The target is 3-deoxy-manno-octulosonate cytidylyltransferase from Alphaproteobacteria.

Target sequence: MTNIPVIVQARMTSTRLPGKVLMPLGDKTFLEHCLDRCARIEGISDVIVATTEEPTCDPIAALADKRGYRVFRGSQHDVLARYLGAAREAGADAVMRITSDCPLTDPGTSSHALADFLANGGDLVTTNIPASWPIGMDTEIVTMDALEEAGREGHHKSDREHVTSFVRRRPMRYALRNLPCPEQGHAHLRITLDTPADRDFFVALAESFPGDIATAGWREIFAHLHAHPELWSINTDEHFG

Starting minibinder sequence: QEKVKVNGVEYTLEEAKELLERYEARFDNASDDDDDDLSDANYVSDEEESLMYKIGQGYRALIQ

Predicted structure:
Amino acid sequence: MTNIPVIVQARMTSTRLPGKVLMPLGDKTFLEHCLDRCARIEGISDVIVATTEEPTCDPIAALADKRGYRVFRGSQHDVLARYLGAAREAGADAVMRITSDCPLTDPGTSSHALADFLANGGDLVTTNIPASWPIGMDTEIVTMDALEEAGREGHHKSDREHVTSFVRRRPMRYALRNLPCPEQGHAHLRITLDTPADRDFFVALAESFPGDIATAGWREIFAHLHAHPELWSINTDEHFG
Amino acid sequence: QEKVKVNGVEYTLEEAKELLERYEARFDNASDDDDDDLSDANYVSDEEESLMYKIGQGYRALIQ
């Protein structure tokens, strides 16, 4: 049985929206929306919140514990080391990476990515080489062997901050595979939490959505956004005529 | 002899291998001593990353 946890990086510090992961969206925090969606991914061994040892992240650890999610605490700045620590503690064979700024991460997409990884292998399966999903909808699965090599050999700042950069930049050394969005025309949407405008976008989306946003799949969400251009213009700079 | 075909361009296996080796070597000896927002170390456009991904896919398929 292959042991593949989903690891969700989360921390309180954010230049553009401090404390963003614990801000409310409806009756749950953005972090809880992300984690509860991750819990619905089929085939994963665990949901692990990878946060920092800094006291400012104590509320993240407390919330994750309260909701029954596993917690790993590690480096504030070396995100790759934090992922490796969480993965080693879990005894992982591979890791699914999702970031906490993706509160509407899609469990169907991630379940498909995991099934594809298990059936077809590879060192990294990702959704954005090239991008075809909206920002905020990506999934990555990386083997422990590749991630450990990145930890030993990746010395660029981007290798430490972005976790999979070492691997994805070496298409000869590593077997990379991309899973594009099955529908075109969505890549311009922005469904990630970074700025106050992004928060306003999620609030407006949740208020206008005809069903329960917490359980909606990507097809329903994207269809709603296409039908309501005023929503996605809240947090984009593009002007569509 | 079989070739790697990407975006209408054909590469021999040796050409593809050389391109991939040069691409990866850009990232191998990086110093982290500085500056960095504006550093050209490791910057890769989405287009170049996608191209190298596709060349890598084709190369791997042919050497199996």
């Amino acid at each position: 049985m292959t042991n593949i946890p989903v690891i969700v990086q989360a921390r309180m510090t954010s230049t553009r929206l401090p404390g963003k992961v614990l801000m409310p969206l409806g009756d749950k925090t953005f972090l809880e929306h992300c984690l509860d969606r991750c819990a619905r991914i089929e085939g994963i061994s665990d949901v692990i919140v990878a946060t920092t040892e800094e006291p400012t992240c104590d509320p993240i650890a407390a919330l994750a514990d309260k909701r029954g999610y596993r917690v790993f605490r590690g480096s504030q700045h070396d995100v790759l080391a934090r992922y490796l620590g969480a993965a080693r503690e879990a005894g992982a064979d591979a890791v699914m990476r999702i970031t906490s700024d993706c509160p509407l991460t899609d469990p169907g997409t991630s379940s498909h990515a995991l099934a594809d990884f298990l059936a077809n292998g590879g060192d990294l399966v990702t959704t954005n080489i090239p991008a075809s999903w909206p920002i905020g909808m990506d999934t990555e699965i990386v083997t422990m062997d590749a991630l450990e090599e990145a930890g030993r050999e990746g010395h660029h700042k981007s290798d430490r901050e972005h976790v999979t950069s070492f691997v994805r930049r070496r298409p000869m050394r590593y077997a990379l595979r991309n899973l594009p969005c099955p529908e075109q025309g969505h890549a311009h949407l922005r469904i990630t939490l970074d700025t106050p405008a992004d928060r306003d976008f999620f609030v407006a989306l949740a208020e206008s959505f005809p069903g329960d946003i917490a359980t909606a799949g990507w097809r329903e969400i994207f269809a709603h956004l296409h039908a309501h251009p005023e929503l996605w213009s809240i947090n984009t700079d593009e002007h569509f005529g | 002899q079989e070739k790697v075909k990407v975006n209408g361009v054909e590469y021999t296996l040796e050409e593809a291998k050389e391109l991939l080796e040069r691409y990866e070597a850009r990232f191998d000896n990086a110093s982290d001593d500085d500056d960095d927002d504006l550093s050209d170390a490791n910057y890769v456009s989405d287009e170049e990353e996608s191209l190298m991904y596709k060349i890598g896919q084709g190369y791997r398929a042919l050497i199996q």

All structures and outcomes described here are computed predictions, and none has been checked by experiment.

## Mutant 1: Ser50Ala

Given Ser50Ala, the model expects improved binding. Position 50, in the binder's second helix, rests against target Pro130 before and after the change. Removing the hydroxyl probably suits that nonpolar ring, and the binder shifts, bringing its Glu49 against target Ile129. This mutant becomes the parent sequence, the design on which changes are made and against which they are judged.

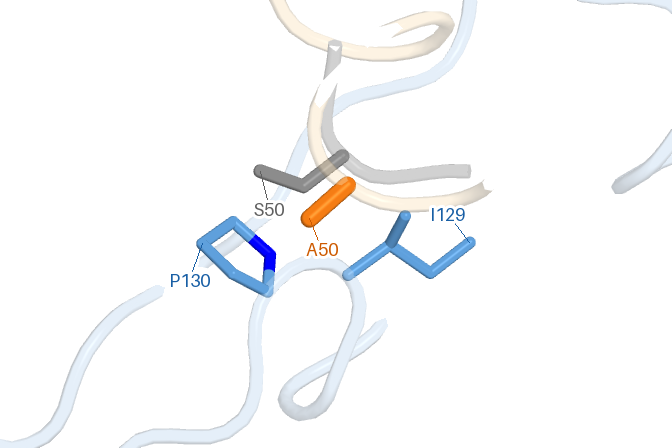
Ser50Ala beside target Ile129 and Pro130, with the old side chain gray, the new one orange and target residues blue. Dashes in these pictures mark polar contacts in a single prediction; only those that persist from model to model count as bonds in the text.

## Mutant 2: Phe27Glu

Scoring Phe27Glu suggests far poorer binding. In the binder's first helix, Phe27 lies against target Arg169, and its backbone hydrogen-bonds to target Arg170. With glutamate the binder moves, that backbone bonds to target His156 instead, and binder Asp28 loses its salt bridge to Arg170. An acid near arginines looks attractive, but the ring's broad surface apparently matters more.

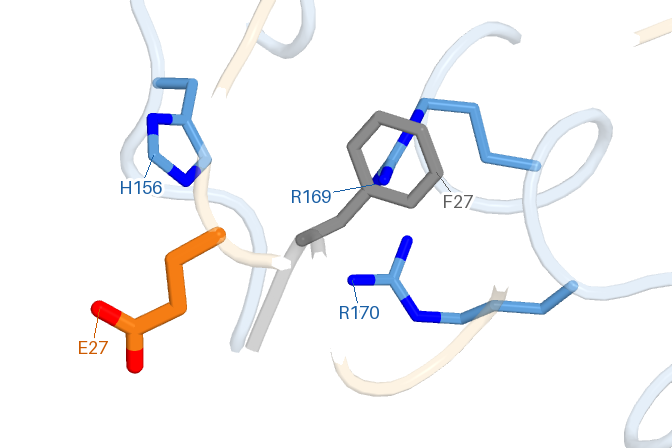
Phe27Glu with target His156, Arg169 and Arg170.

## Mutant 3: Lys17Ile

As a variant of the parent sequence, Lys17Ile is predicted to bind about equally well. Either side chain reaches from the first helix to target Met172, suggesting that lysine's carbon chain already provides what isoleucine offers. The change is not kept.

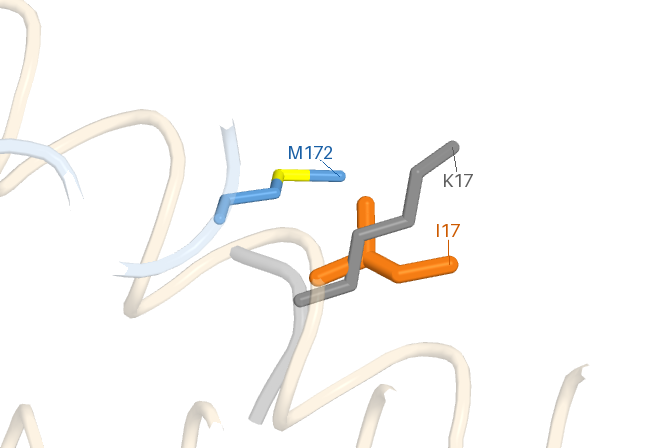
Lys17Ile beside target Met172.

## Mutant 4: Phe27Ile/Glu49Tyr

For Phe27Ile/Glu49Tyr, the prediction is that binding is sharply down. The changes remove the ring lying on target Arg169 and the second-helix acid paired with target Arg168. The binder can no longer be placed reliably, so there are no new contacts to interpret, and neither change can be blamed alone.

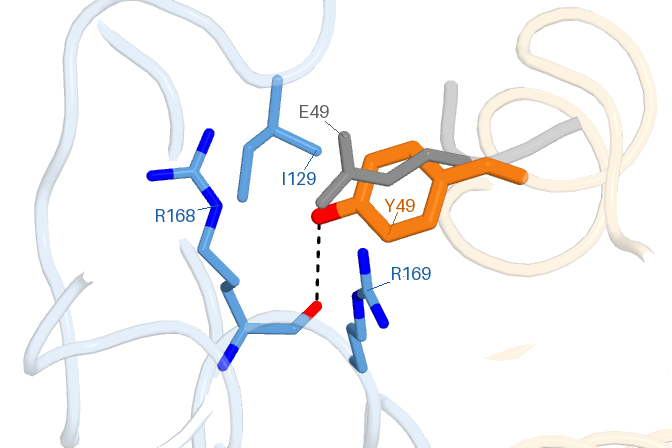
Glu49Tyr with target Ile129, Arg168 and Arg169.

## Mutant 5: Asn42Leu/Gly56Val

In the Asn42Leu/Gly56Val mutant, modelled binding is about as strong as in the parent sequence. In the binder's loop, Leu42 still touches target His156 but gives up asparagine's hydrogen bond. In the second helix, Val56 meets target Pro171, which glycine only grazes, while binder Leu20 loses contact with that proline. Gains and losses may cancel, and neither change is kept.

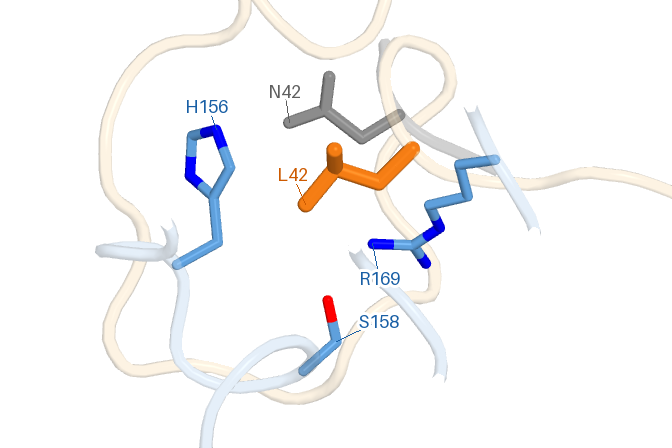
Asn42Leu with target His156, Ser158 and Arg169.

## Mutant 6: Leu20Phe

For Leu20Phe, the predicted strength of binding shrinks greatly. This first-helix position still touches target Pro171 and Met172, but the binder shifts, and its Glu24 loses a hydrogen bond to the Met172 backbone. The ring is probably too bulky here, and new salt bridges to target Arg169 and Arg170 do not compensate.

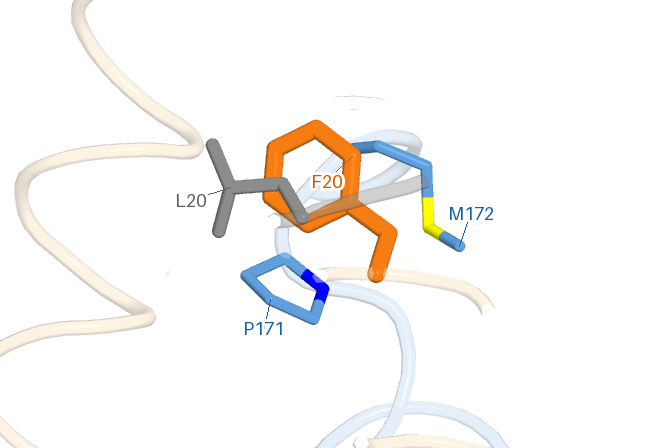
Leu20Phe beside target Pro171 and Met172.

## Mutant 7: Asp35Leu/Tyr53Val

Given Asp35Leu/Tyr53Val, the model expects improved binding. In the binder's loop, Asp35 hardly reaches target Lys157, whereas leucine settles against target His156 and Arg169. Nearby, binder Ala30 and Asp32 gain hydrogen bonds to His156.

In the second helix, Val53 keeps tyrosine's nonpolar contacts with target Ile129 and Leu176 but lets go of Arg177 and Asn178, while binder Gln57 gains a hydrogen bond to the Leu176 backbone. A better-anchored loop is a plausible explanation, although the two changes cannot be credited separately. Both are carried into the new parent sequence.

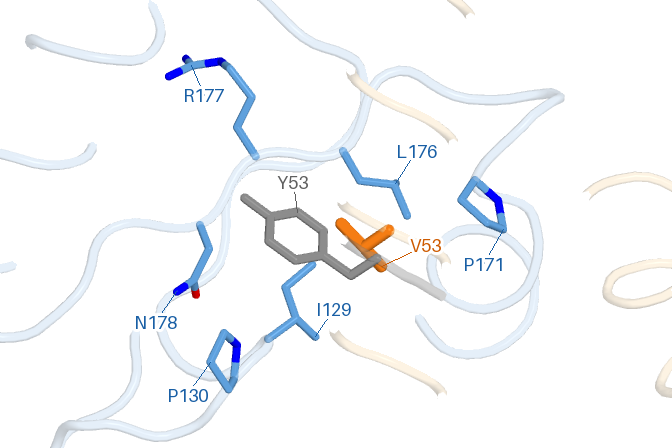
Tyr53Val with target Ile129, Leu176, Arg177 and Asn178.

## Mutant 8: Phe27Val/Arg60Pro

Scoring Phe27Val/Arg60Pro suggests much poorer binding. Val27 still touches target Arg169, but Pro60 loses arginine's hydrogen bonds to the backbone of target Met172 and Arg173, along with its contacts on Tyr174 and Ala175. The binder shifts, breaking the salt bridge from its Glu49 to target Arg168. Proline may also distort the second helix, though either change could contribute.

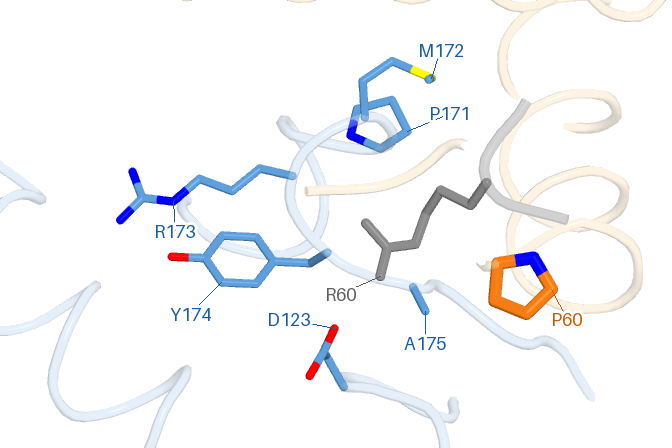
Arg60Pro with target Met172, Arg173, Tyr174 and Ala175.

## Mutant 9: Glu24Val/Ser31Thr

Glu24Val/Ser31Thr is predicted to be about as effective a binder as the parent sequence. In the first helix, Val24 keeps only the contact with target Arg170, losing glutamate's hydrogen bonds to the backbone of target Met172 and Arg173. Loop position 31 brushes target His156 either way. The contacts do not explain why these losses cost so little, and neither change is kept.

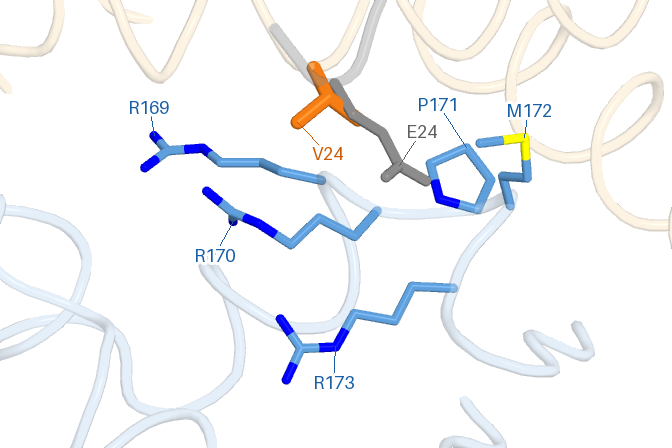
Glu24Val with target Arg170, Pro171, Met172 and Arg173.

## Mutant 10: Glu18Ala/Ser31Thr

For Glu18Ala/Ser31Thr, the model's call is that binding is essentially flat. Position 18, in the first helix, makes no lasting target contact with either side chain, and Thr31 stays at the fringe of target His156. Both seem too peripheral to matter, and the parent sequence stands.

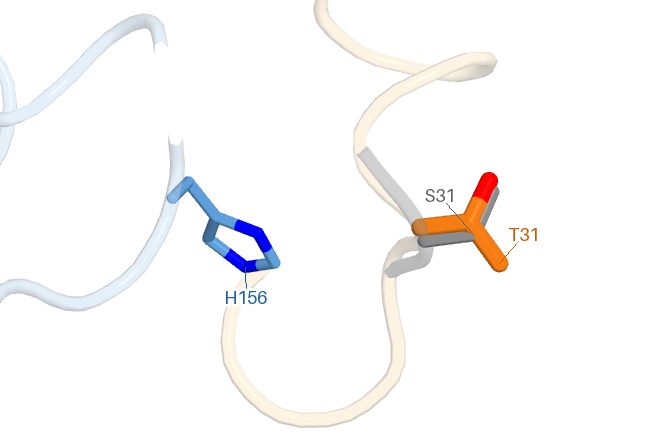
Ser31Thr beside target His156.

## Mutant 11: Asp34Glu/Gly56Met

In the Asp34Glu/Gly56Met mutant, computed binding is far weaker than in the parent sequence. Neither acid at loop position 34 holds on to the target. Met56 reaches target Pro171 and Met172, but binder Tyr59 loses Met172, and binder Arg60 loses target Arg173 and Tyr174. The long side chain appears to make its contacts at its neighbors' expense.

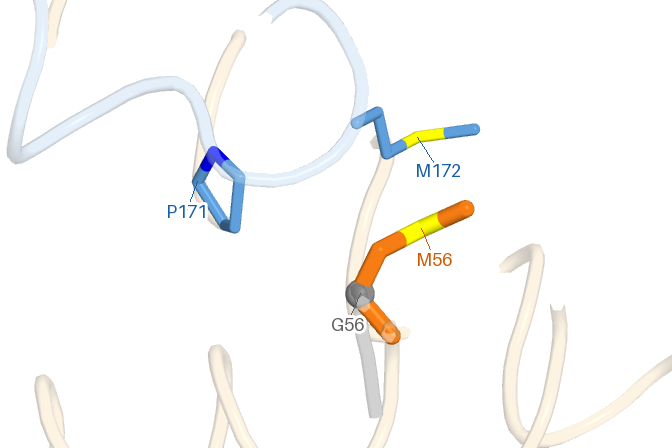
Gly56Met beside target Pro171 and Met172.

## Mutant 12: Glu24Val/Gly56Met

For Glu24Val/Gly56Met, the expected strength of binding falls steeply. Val24 cannot make glutamate's hydrogen bonds, and Met56 lies against target Arg169 and Pro171 in a repositioned complex. Binder Leu20 and Tyr23 both lose Pro171. Losing Glu24 may matter more when position 56 is crowded.

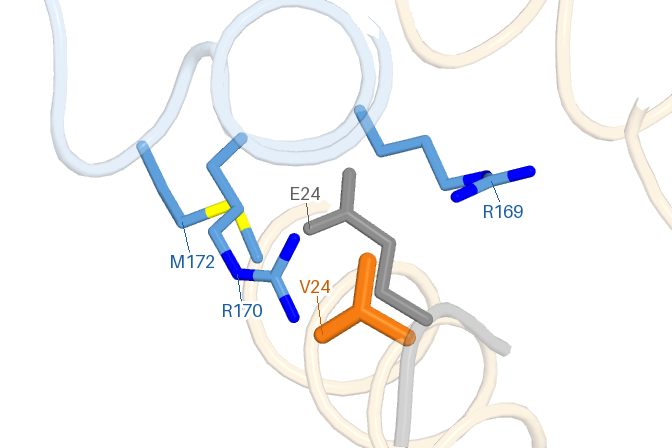
Glu24Val with target Arg169, Arg170 and Met172, the old binder overlaid on the new pose.

## Mutant 13: Asp33Glu/Gly56Met

Given Asp33Glu/Gly56Met, the model expects diminished binding. Loop position 33 has no stable target partner before or after. Met56 sits on target Pro171 and Met172, and binder Tyr59 and Arg60 lose the same contacts as in mutant 11, which casts suspicion on the shared methionine.

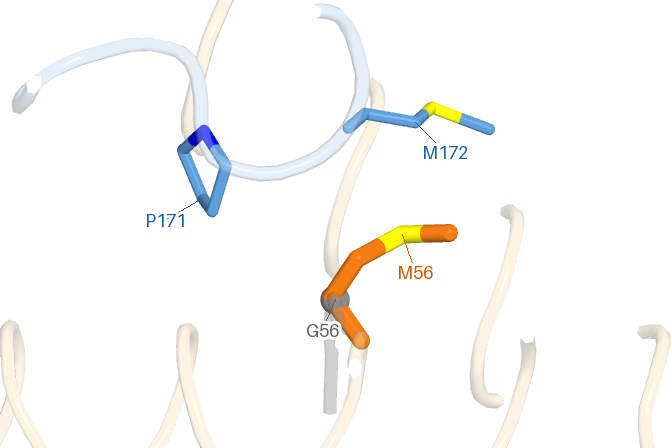
Gly56Met with target Pro171 and Met172.

## Mutant 14: Ser31Thr/Gly56Met

Scoring Ser31Thr/Gly56Met suggests poorer binding. Thr31 only skims target His156, while Met56 again takes up target Met172 as binder Tyr59 loses it. Binder Arg60 trades its hydrogen bond to the backbone of target Arg173 for bonds to Pro171 and Tyr174, apparently without making up the loss.

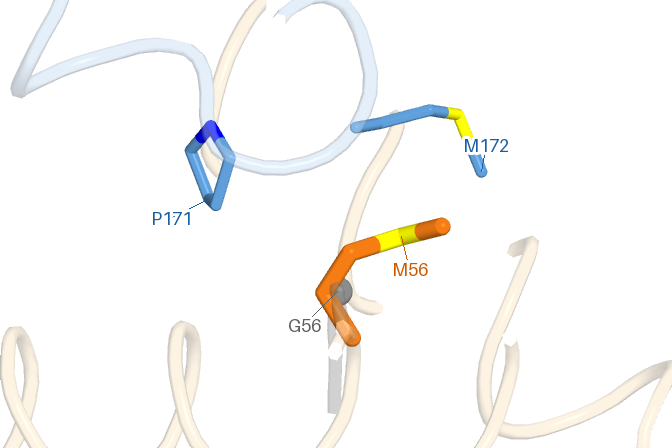
Gly56Met next to target Pro171 and Met172.

## Mutant 15: Leu20Phe/Asp32Gly

As a variant of the parent sequence, Leu20Phe/Asp32Gly is predicted to be a much weaker binder. Phe20 stays on target Pro171 and Met172, but binder Glu24 no longer rests against either. In the loop, Gly32 gives up aspartate's hydrogen bonds to target His156 and the Lys157 backbone. Mutant 6 suggests that the phenylalanine could suffice, though a looser loop may add to the damage.

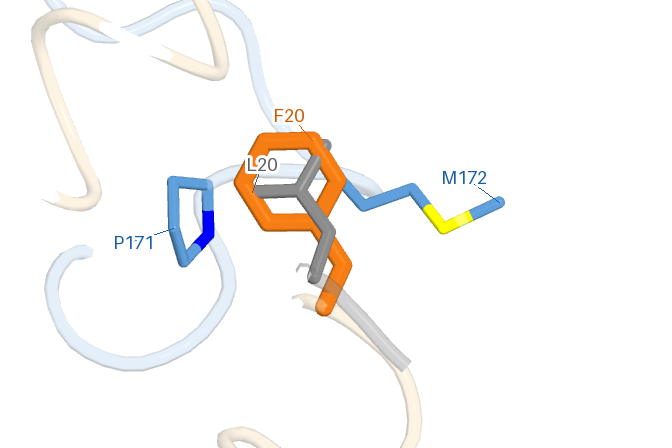
Leu20Phe with target Pro171 and Met172.

## Mutant 16: Gly56Met

For Gly56Met alone, the prediction is that binding is down. Methionine again gains target Pro171 and Met172, while binder Tyr59 loses Met172 and binder Arg60 loses target Arg173 and Tyr174. This isolates the change as harmful, probably through crowding, since the smaller valine is tolerated in mutant 5. The contacts leave the larger drop in mutant 11 unexplained.

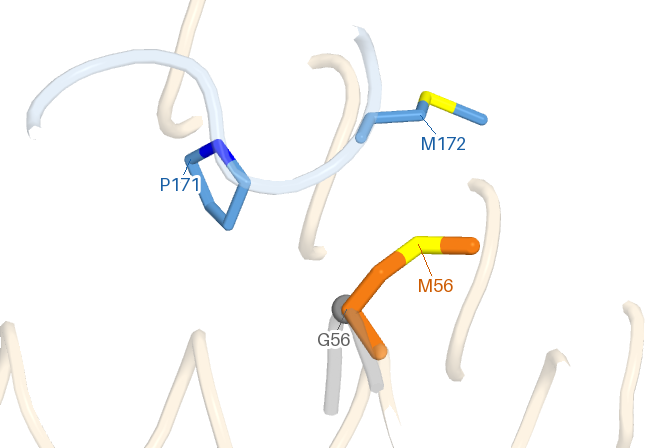
Gly56Met near target Pro171 and Met172.

## Mutant 17: Glu24Asp/Asp37Gly

In the Glu24Asp/Asp37Gly mutant, modelled binding is weaker than in the parent sequence. The shorter Asp24 keeps the hydrogen bonds to the target backbone but no longer touches target Pro171. Gly37 loses a hydrogen bond to target His162 and may make the binder's loop more flexible. Because valine at 24 is tolerated in mutant 9, the loop change is a reasonable suspect, but it is not isolated.

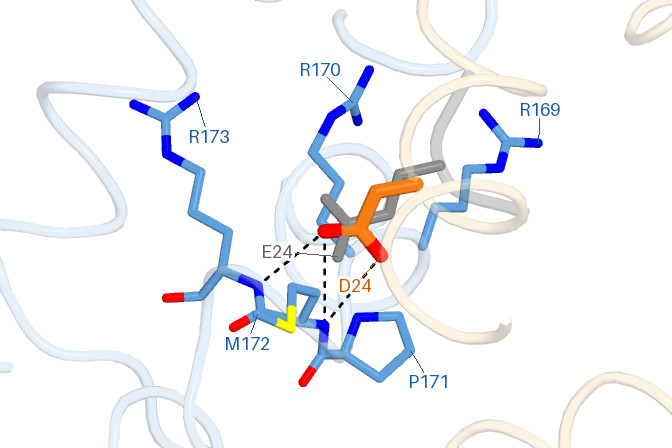
Glu24Asp with target Arg170, Pro171, Met172 and Arg173.

## What the target wants

The best design is Asp35Leu/Ser50Ala/Tyr53Val, predicted to bind far better than the start, with a confidently modelled interface.

Final sequence: QEKVKVNGVEYTLEEAKELLERYEARFDNASDDDLDDLSDANYVSDEEEALMVKIGQGYRALIQ

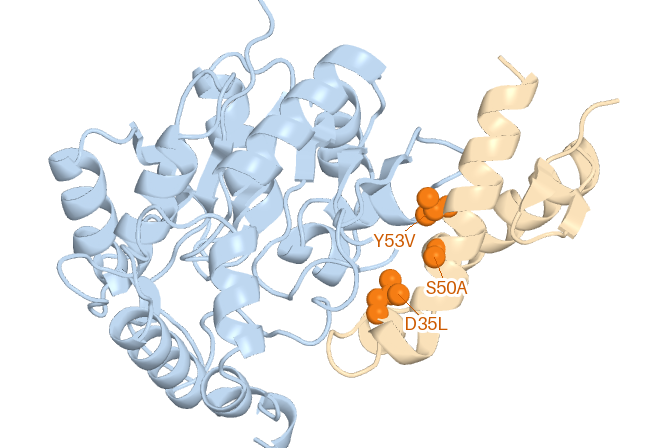
The final complex, with the target pale blue, the binder pale orange and the side chains changed from the start as orange spheres.

The predictions favor a binder that fits closely around the target loop from Arg169 to Ala175. On the first helix, that means a medium-sized nonpolar Leu20 against target Pro171 and Met172, an aromatic Phe27 on Arg169, and an acidic Asp28 paired with Arg170. Binder Glu24 hydrogen-bonds to this loop's backbone, although it appears replaceable in one setting.

On the second helix, they favor a small nonpolar Ala50 against target Pro130, with valine at 53 enough for target Ile129 and Leu176. Binder Glu49 pairs with target Arg168, and a small residue at 56 seems to leave room for Tyr59 and Arg60 to hold the target loop. In the binder's own loop, the favored design places nonpolar Leu35 on target His156 and Arg169, with aspartates at 32, 37 and 40 engaging target His156, His162 and Arg169 respectively.

The predictions argue against phenylalanine at 20, glutamate at 27 and methionine at 56. On the weaker evidence of paired changes, they also discourage isoleucine or valine at 27, tyrosine at 49, proline at 60, and glycine at 32 or 37. Around target Pro171 and Met172, they favor preserving the existing fit over adding bulk.